A minibinder against the TY-Chap N-terminal domain of Nocardia nova

The binder covered a patch of β-strands and neighboring loops on a TY-Chap N-terminal domain-containing protein from Nocardia nova. This surface mixed nonpolar side chains with acidic ones. The structures and effects on binding described here were computed, and none was tested by experiment.

Target sequence: MDEVVALVRRTLAATTGDGDDVAVLTAGAGFVQWLGYPDAVQIEITHPALAQRKSWWRRSSPPNPLREAKIAALTDLGFTQGPVNYGREISTTELDWDQIAAIIASVLDRVLDVRDADSISIETF

Starting binder: REWEGMSLDELKERILKVLDEYEEYIYENIPEGDIDEMVDLINEARDETDEAIDDDLVALMKFVARIIFKIGFNADEFAQEVEAA

Computed backbone of the complex, before any changes:
Amino acid sequence: MDEVVALVRRTLAATTGDGDDVAVLTAGAGFVQWLGYPDAVQIEITHPALAQRKSWWRRSSPPNPLREAKIAALTDLGFTQGPVNYGREISTTELDWDQIAAIIASVLDRVLDVRDADSISIETF
Amino acid sequence: REWEGMSLDELKERILKVLDEYEEYIYENIPEGDIDEMVDLINEARDETDEAIDDDLVALMKFVARIIFKIGFNADEFAQEVEAA
Repeated sequence: MDEVVALVRRTLAATTGDGDDVAVLTAGAGFVQWLGYPDAVQIEITHPALAQRKSWWRRSSPPNPLREAKIAALTDLGFTQGPVNYGREISTTELDWDQIAAIIASVLDRVLDVRDADSISIETF
Repeated sequence: REWEGMSLDELKERILKVLDEYEEYIYENIPEGDIDEMVDLINEARDETDEAIDDDLVALMKFVARIIFKIGFNADEFAQEVEAA
């Protein structure tokens, strides 16, 4: 976890200053991406397990404990469902960059199931 | 990334070409209540490119990122499509 937090913190530093502005962290089938500003970050997350699509012949989806657990983790971390992805915008007047990095690392752990920083593919631009 | 060696005009043209393909995706995938906002963002990108948009590459990429985040697309996959256009 500390290694993942450090990775996220460095990526935030690279994308919230004068350099790049966008980060995409891919782990398995899911990704976390963000748009950085000097004093804020707009974060978006998706994973296939978050998808819910009911067929026209079923009135309700069967319970999905994996999906429910990931949604609960996102809710605990302050994320809300947007049109397609879950998202959160965080200002540095609310949380400092170390705290923001810890939140993103928690998403990588609890939602994308990251155990090892080596499993994360990073693109910034 | 390959666009770092492109002129701004060429990059804008490629971005718009790729964005044109997303209109059908929006109608097929975006919740009904958000469709007008997505279409408005795409049309703003076209207007800004045809007029006095800020020529700073950073401002352009931030504007594009707003669009692709709103439609839920992976930003790196979008960037690869622009590079291939």

The binder was a helical protein of 85 residues. Each variant was made from the best design up to that point, called the parent, and compared with it. All mutations were in the binder.

1. The first variant combined P31E and D76E. Pro31 lay in a loop without steady target contact, while Asp76, in helix 4, rested against the target's Val24 and similarly charged Glu123. Predicted engagement of the target was reduced relative to the parent. No reliable pose emerged. Glutamate may have carried the negative charge closer to Glu123, or the loop may have needed its rigid proline.

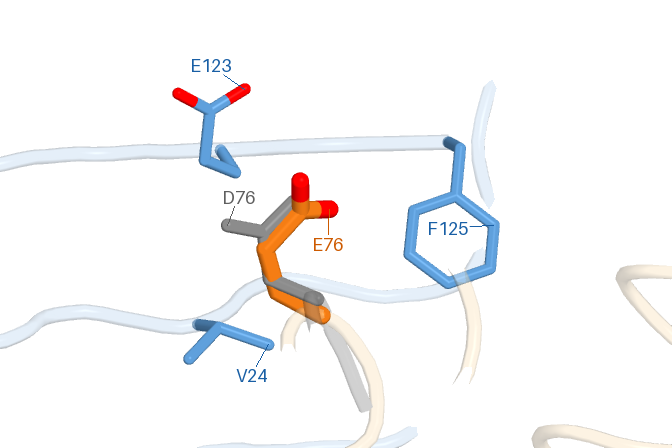
D76E near target Val24, Glu123 and Phe125, with the old side chain gray, the new one orange and target residues blue. In every panel, a dashed line is a polar contact in that particular model; the discussion ignores those that don't recur across predictions.

2. V58W was paired with A75Q. Val58, in helix 3, had no lasting contact, and Ala75, in helix 4, made a backbone hydrogen bond to target Gln33. According to the prediction, the variant bound worse than the parent. Its placement was uncertain. Both side chains had grown considerably, and either might have crowded its surroundings.

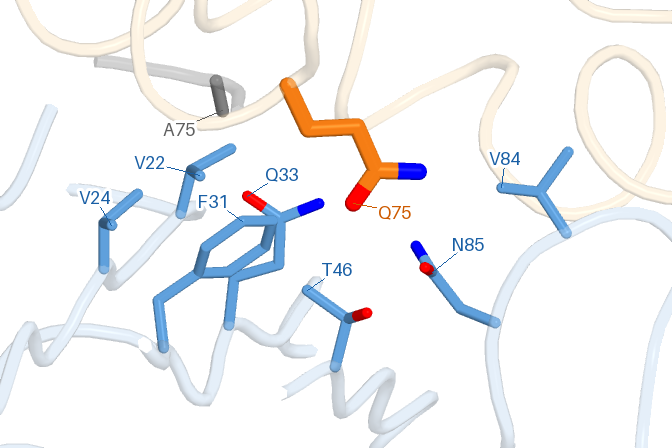
A75Q overlaid on the parent's pose, near target Val22, Val24 and Gln33.

3. R1H altered the binder's first residue, which formed a salt bridge with target Glu123 and leaned on Phe125. The variant was expected to associate less readily than the parent. No dependable complex was modeled, but histidine, shorter and mostly neutral, would probably be a poorer partner for a carboxylate.

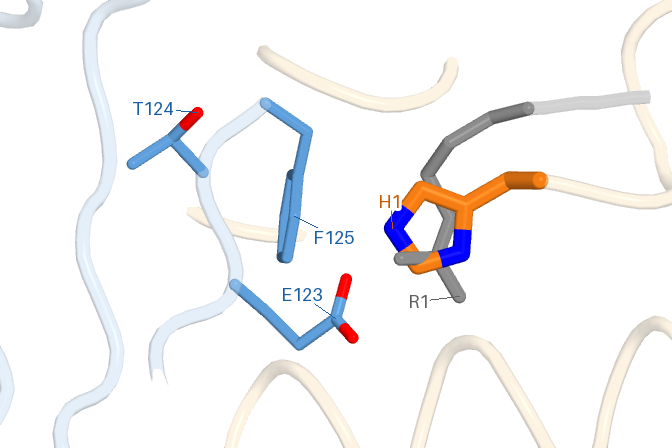
R1H beside target Glu123, Thr124 and Phe125.

4. D34Q and F73M came together. Asp34, in helix 2, grazed target Pro83, and the loop residue Phe73 hydrogen-bonded through its backbone to target Gln33. The computed consequence for complex formation was a loss. With the pose unresolved, the cause was unclear, although a flexible methionine might have supported the loop less well than a ring.

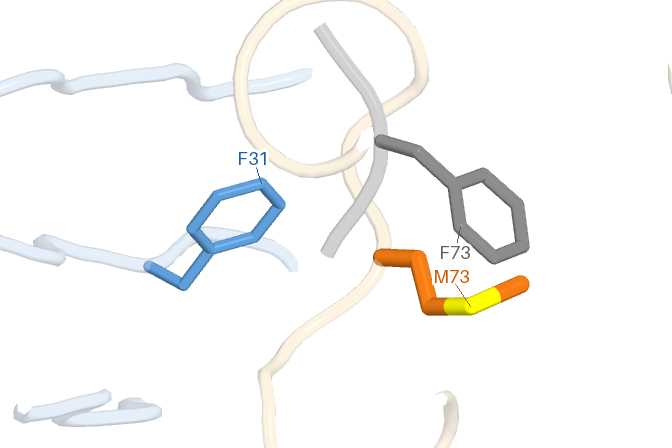
F73M overlaid on the parent's pose, near target Phe31.

5. E48I was combined with R66K. Glu48, in helix 2, had no steady contact, whereas Arg66, in helix 3, lay against target Leu35. Predicted engagement improved greatly, and the variant became the parent. Lys66 kept the Leu35 contact and added packing and a salt bridge with target Asp21. The binder's Arg1, Phe69 and Ala75 also gained contacts, with the target's Thr124 backbone, Gln42 and Phe125 respectively. Lysine's shorter reach may have suited Asp21, but Ile48, though it made no lasting contact, could have helped by stabilizing its helix.

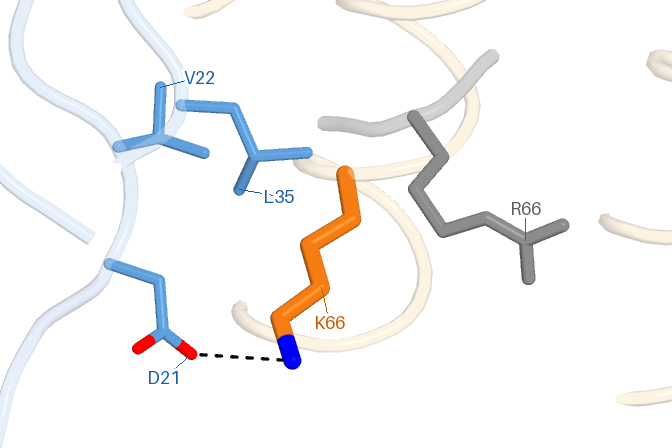
R66K near target Asp21, Val22 and Leu35, with the earlier binder overlaid on the new pose.

6. R1H was tried with D76L. Arg1 now held target Glu123 and the Thr124 backbone, and Asp76 still adjoined Val24 and Glu123. The variant was predicted to bind far worse than the parent. His1 made no steady contact, while Leu76 kept the aspartate's packing without its charge. The binder's Lys66 and Ala79 lost their packing on target Asp21 and Phe125, respectively. Losing the arginine's bonds probably outweighed any relief of repulsion.

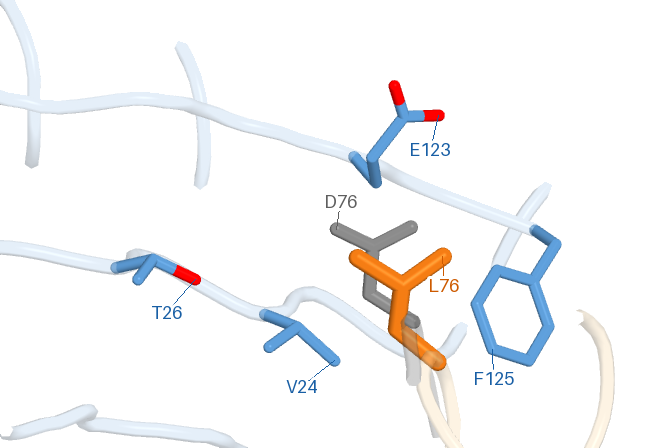
D76L among target Val24, Thr26, Glu123 and Phe125.

7. D34E accompanied N74L. Asp34 rested on target Pro83, and Asn74, in the loop before helix 4, on target Phe31. Modeled association was much less favorable than for the parent, and no convincing pose was found. Asparagine often adopts turn conformations that leucine tolerates poorly, which offered one possible reason, but the mutations were not separated.

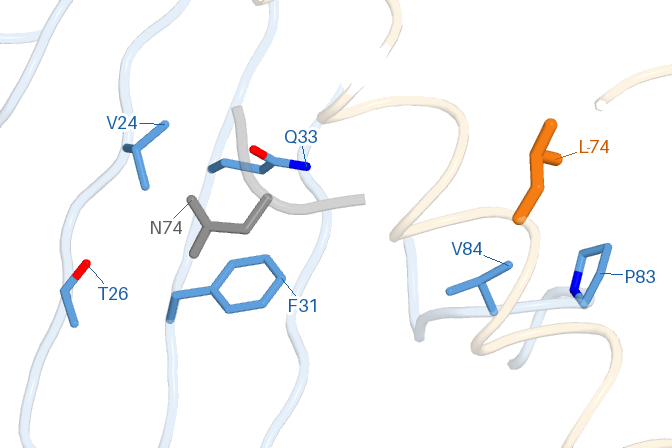
N74L overlaid on the parent's pose, near target Phe31, Gln33 and Val84.

8. D34Y alone replaced the aspartate lying against target Pro83. The prediction for complex formation was a gain, and the mutation was carried forward. Tyr34 contacted the same proline. Aromatic faces pack well against proline rings, so tyrosine probably made a better partner than a small, charged side chain.

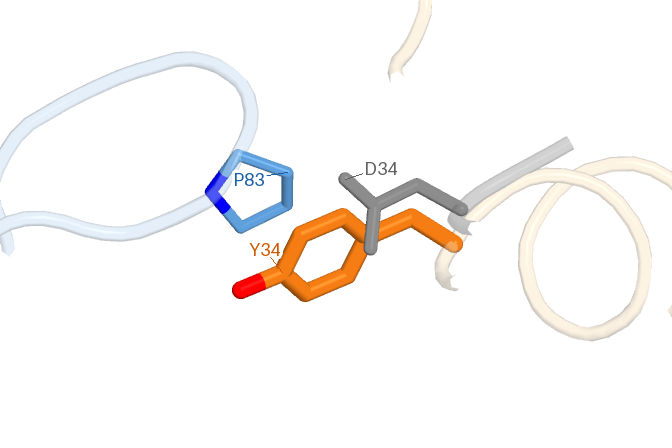
D34Y beside target Pro83.

9. K62R was paired with A79Q. Lys62, in helix 3, hydrogen-bonded to the target's Gly19 backbone, formed a salt bridge with Asp20 and lay against Phe125, which Ala79 in helix 4 also touched. Computed engagement fell sharply relative to the parent. Arg62 paired with target Asp21 instead, while Gln79 stayed on Phe125. The binder's Met38 reached target Pro83, but Lys66 lost its packing on Asp21 and Arg1 its bond to Thr124. Keeping the positive charge was evidently not enough, perhaps because arginine disturbed the pairing of neighboring charges.

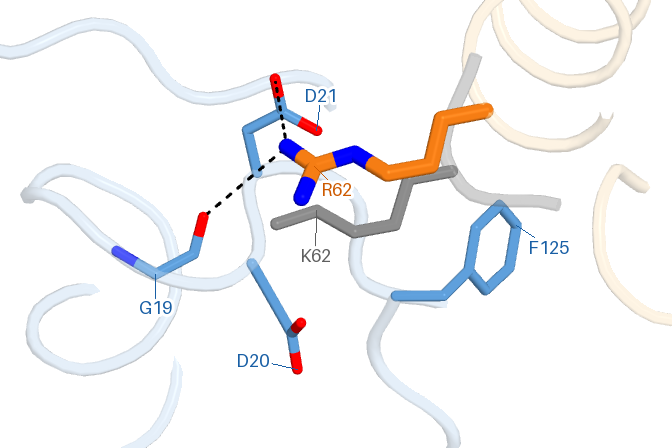
K62R near target Gly19, Asp20, Asp21 and Phe125.

10. I30F was combined with A75Q. The loop residue Ile30 brushed target Pro83 and Val84, and Ala75 bonded to Gln33 and touched Phe125. According to the prediction, binding was far worse than the parent's. The binder shifted, leaving Phe30 only skimming target Lys54, while Gln75 kept the backbone bond and met Val22. New contacts formed elsewhere, but the binder's Lys62 lost target Asp20 and Phe125, and Arg1 lost Thr124. Either added bulk could have displaced the binder.

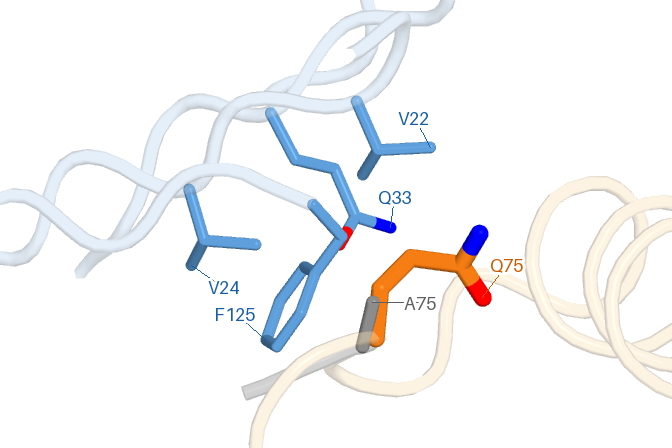
A75Q among target Val22, Val24, Gln33 and Phe125.

11. R1H was tested alone in the current parent, where Arg1 engaged target Glu123 and the Thr124 backbone. The variant was expected to associate less readily. His1 made only a hydrogen bond to Glu123, although the binder's Met38 gained contact with target Pro83. This suggested that a neutral hydrogen bond could not replace arginine's charge and reach.

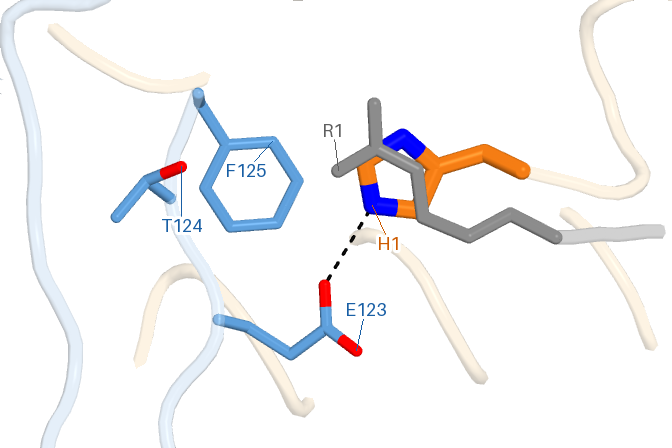
R1H with target Glu123, Thr124 and Phe125.

12. K62E came with A75I. Lys62 contacted target Gly19, Asp20 and Phe125, and Ala75 contacted Gln33 and Phe125. The modeled consequence was a large loss in complex formation. Glu62 had no steady partner, whereas Ile75 kept alanine's contacts and added target Val22. The binder's Arg1 gained packing on Phe125, but Ala65 lost it, and Lys66 no longer packed against Asp21. Repulsion from the target's two aspartates was the likeliest cause, though isoleucine may have contributed.

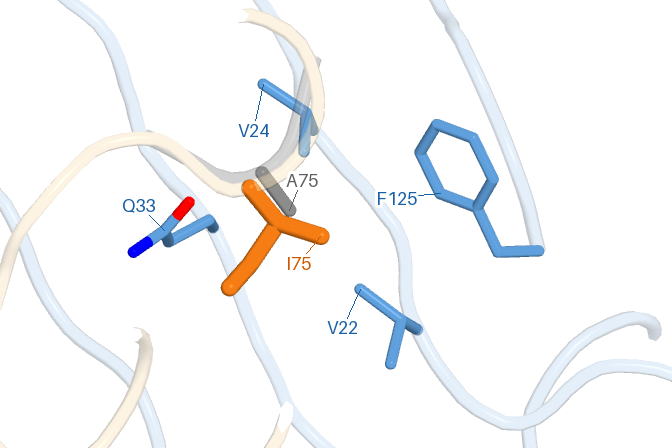
A75I among target Val22, Val24, Gln33 and Phe125.

13. Y34V and M38L both altered helix 2, where Tyr34 lay on target Pro83 and Met38 on Val84. Predicted engagement was greatly reduced relative to the parent. Val34 still met the proline, Leu38 hardly reached Val84, and the binder's Lys66 lost its packing on target Asp21. The shorter side chains probably covered this target loop less fully.

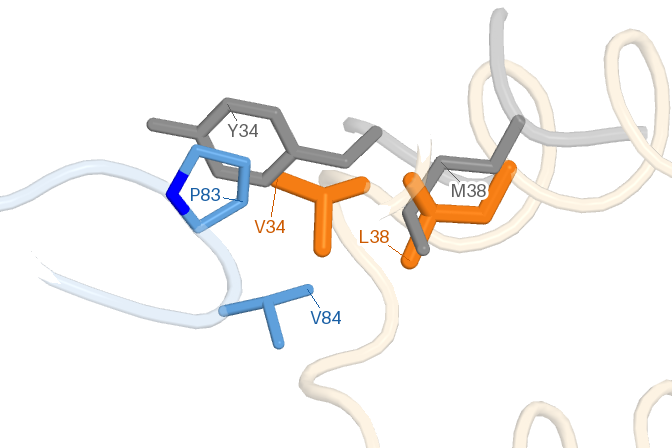
Y34V and M38L beside target Pro83 and Val84.

14. G72A was paired with A79D. The loop residue Gly72 made a backbone hydrogen bond to target Asn85, and Ala79 touched Phe125. The variant was predicted to bind far worse than the parent and could not be placed reliably. Alanine may have strained a turn that needed glycine, or aspartate may have been unwelcome against an aromatic ring.

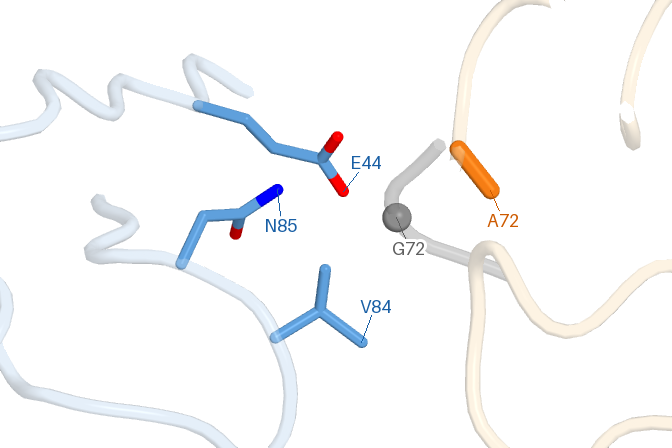
G72A overlaid on the parent's pose, near target Glu44, Val84 and Asn85.

15. R1S accompanied Y34F. Arg1 bonded to target Glu123 and Thr124, and Tyr34 rested on Pro83. Computed association was much less favorable than for the parent. Ser1 made no lasting contact, while Phe34 stayed on the proline. The binder's Ala65 and Ala75 left target Phe125, although Asp76 reached it and Met38 reached Pro83. The missing arginine seemed the likelier cause, so the value of the tyrosine hydroxyl remained unknown.

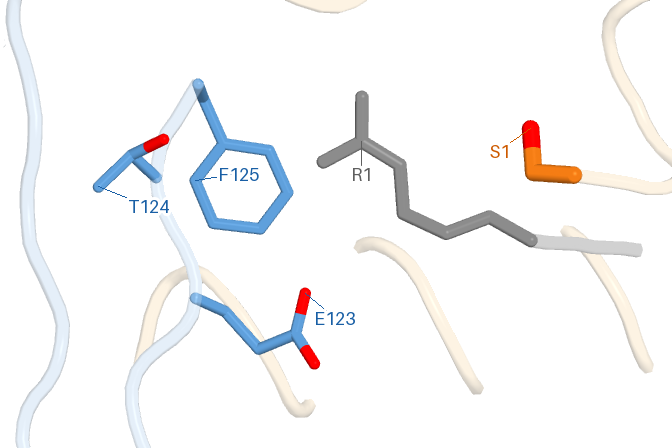
R1S near target Glu123, Thr124 and Phe125.

16. W3L was combined with F73Q. Trp3, near the binder's N-terminus, grazed target Phe125, and Phe73 packed against Val84 while its backbone bonded to Gln33. The predicted result for complex formation was a large loss, with no trustworthy pose. Two aromatic rings were removed, which may have weakened packing within the binder as well as against the target.

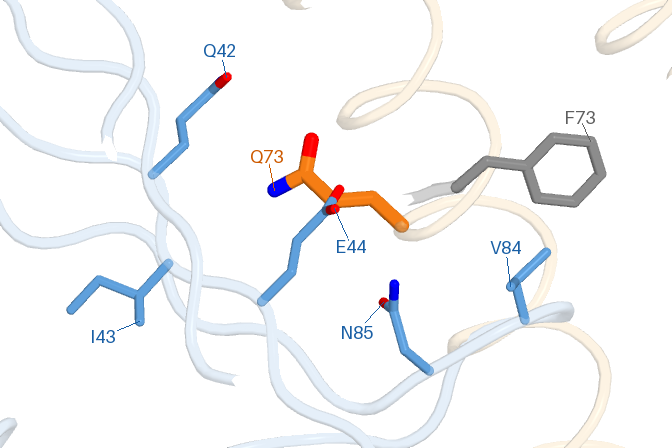
F73Q overlaid on the parent's pose, near target Glu44, Val84 and Asn85.

17. A75P and E77A both altered the start of helix 4. Ala75 bonded to target Gln33 and touched Phe125, while Glu77 had no steady contact. Modeled engagement improved relative to the parent, and both mutations were kept. Pro75 gave up the hydrogen bond but nestled against target Val22, Val24 and Phe125. The binder's Lys70 gained contact with target Leu35, and Met38 left Val84. Proline suits the first turn of a helix, and its compact ring probably fitted this nonpolar patch. Ala77 made no contact, but removing a charge near an acidic surface may also have helped.

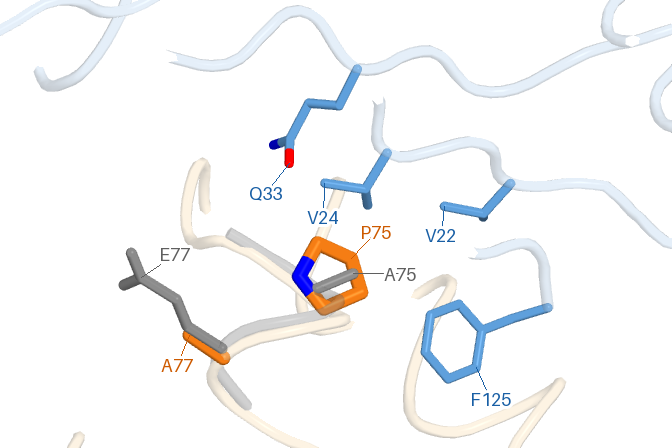
A75P and E77A, shown with target Val22, Val24, Gln33 and Phe125.

18. Y25E came with K70L. Tyr25, in helix 1, had no lasting target contact, and Lys70, in helix 3, lay against target Leu35. According to the prediction, the variant bound far worse than the parent. No pose was well supported, so contacts could not explain the result. Tyr25 may have supported the fold, and both mutations made the binder more negative.

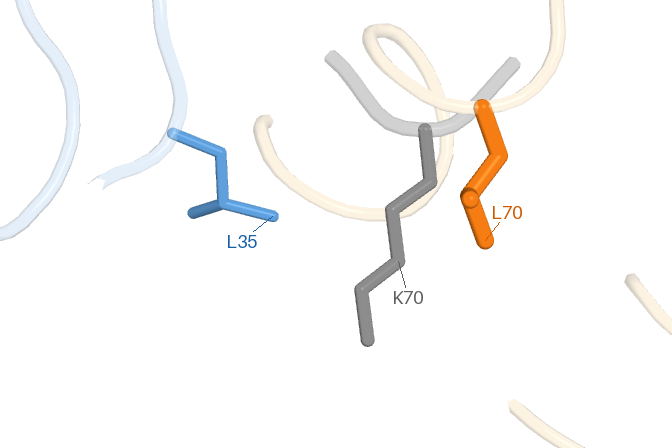
K70L beside target Leu35.

19. F63E was paired with D76L. Phe63, in helix 3, had no steady contact, and Asp76 adjoined target Val24 and Glu123. The variant was expected to associate about as readily as the parent, which was retained. Glu63 made no contact either, and Leu76 kept the same neighbors. Either removing the like charge mattered little, or F63E offset the benefit.

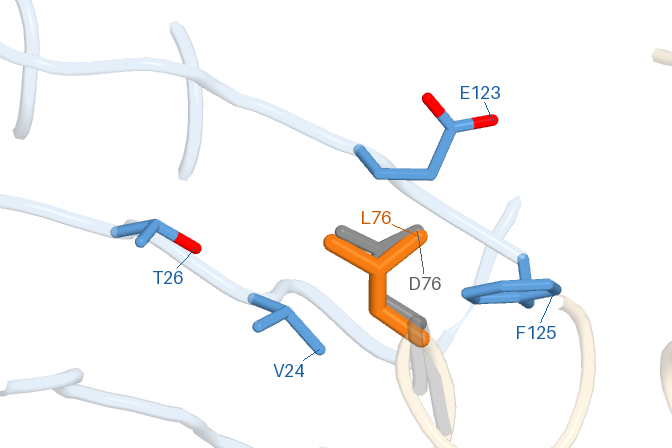
D76L with target Val24, Thr26, Glu123 and Phe125.

The best design was variant 17, which carried D34Y, E48I, R66K, A75P and E77A. It had a confidently modeled interface and was predicted to bind far better than the starting design.

Final binder: REWEGMSLDELKERILKVLDEYEEYIYENIPEGYIDEMVDLINEARDITDEAIDDDLVALMKFVAKIIFKIGFNPDAFAQEVEAA

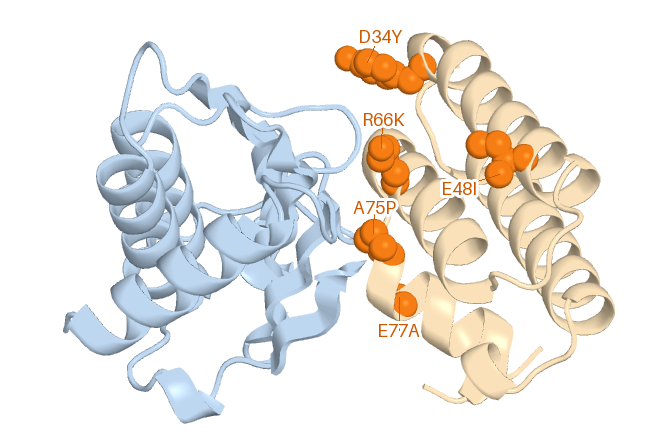
The final complex, with the target pale blue, the binder pale orange and side chains that differ from the start shown as orange spheres.

The predictions favored a binder with nonpolar packing on the target's strands and positive charges for the acidic residues around them. Arg1 served target Glu123, and Lys62 and Lys66 served Asp20 and Asp21. The binder's Phe69, which was never varied, spanned target Val22, Gln33, Trp34, Leu35, Gln42 and Glu44. Compact residues at binder positions 65, 75 and 79 met target Phe125, with proline at 75 also covering Val22 and Val24, and tyrosine at 34 suited target Pro83.

The predictions argued against shortening or neutralizing Arg1. Less certainly, because these mutations came in pairs, they disfavored replacing Lys62, placing glutamine or isoleucine at 75, and altering the binder's Gly72–Phe73–Asn74 loop, which contacted target Asn85, Gln33 and Phe31. Removing the negative charge at binder position 76 brought no demonstrated advantage.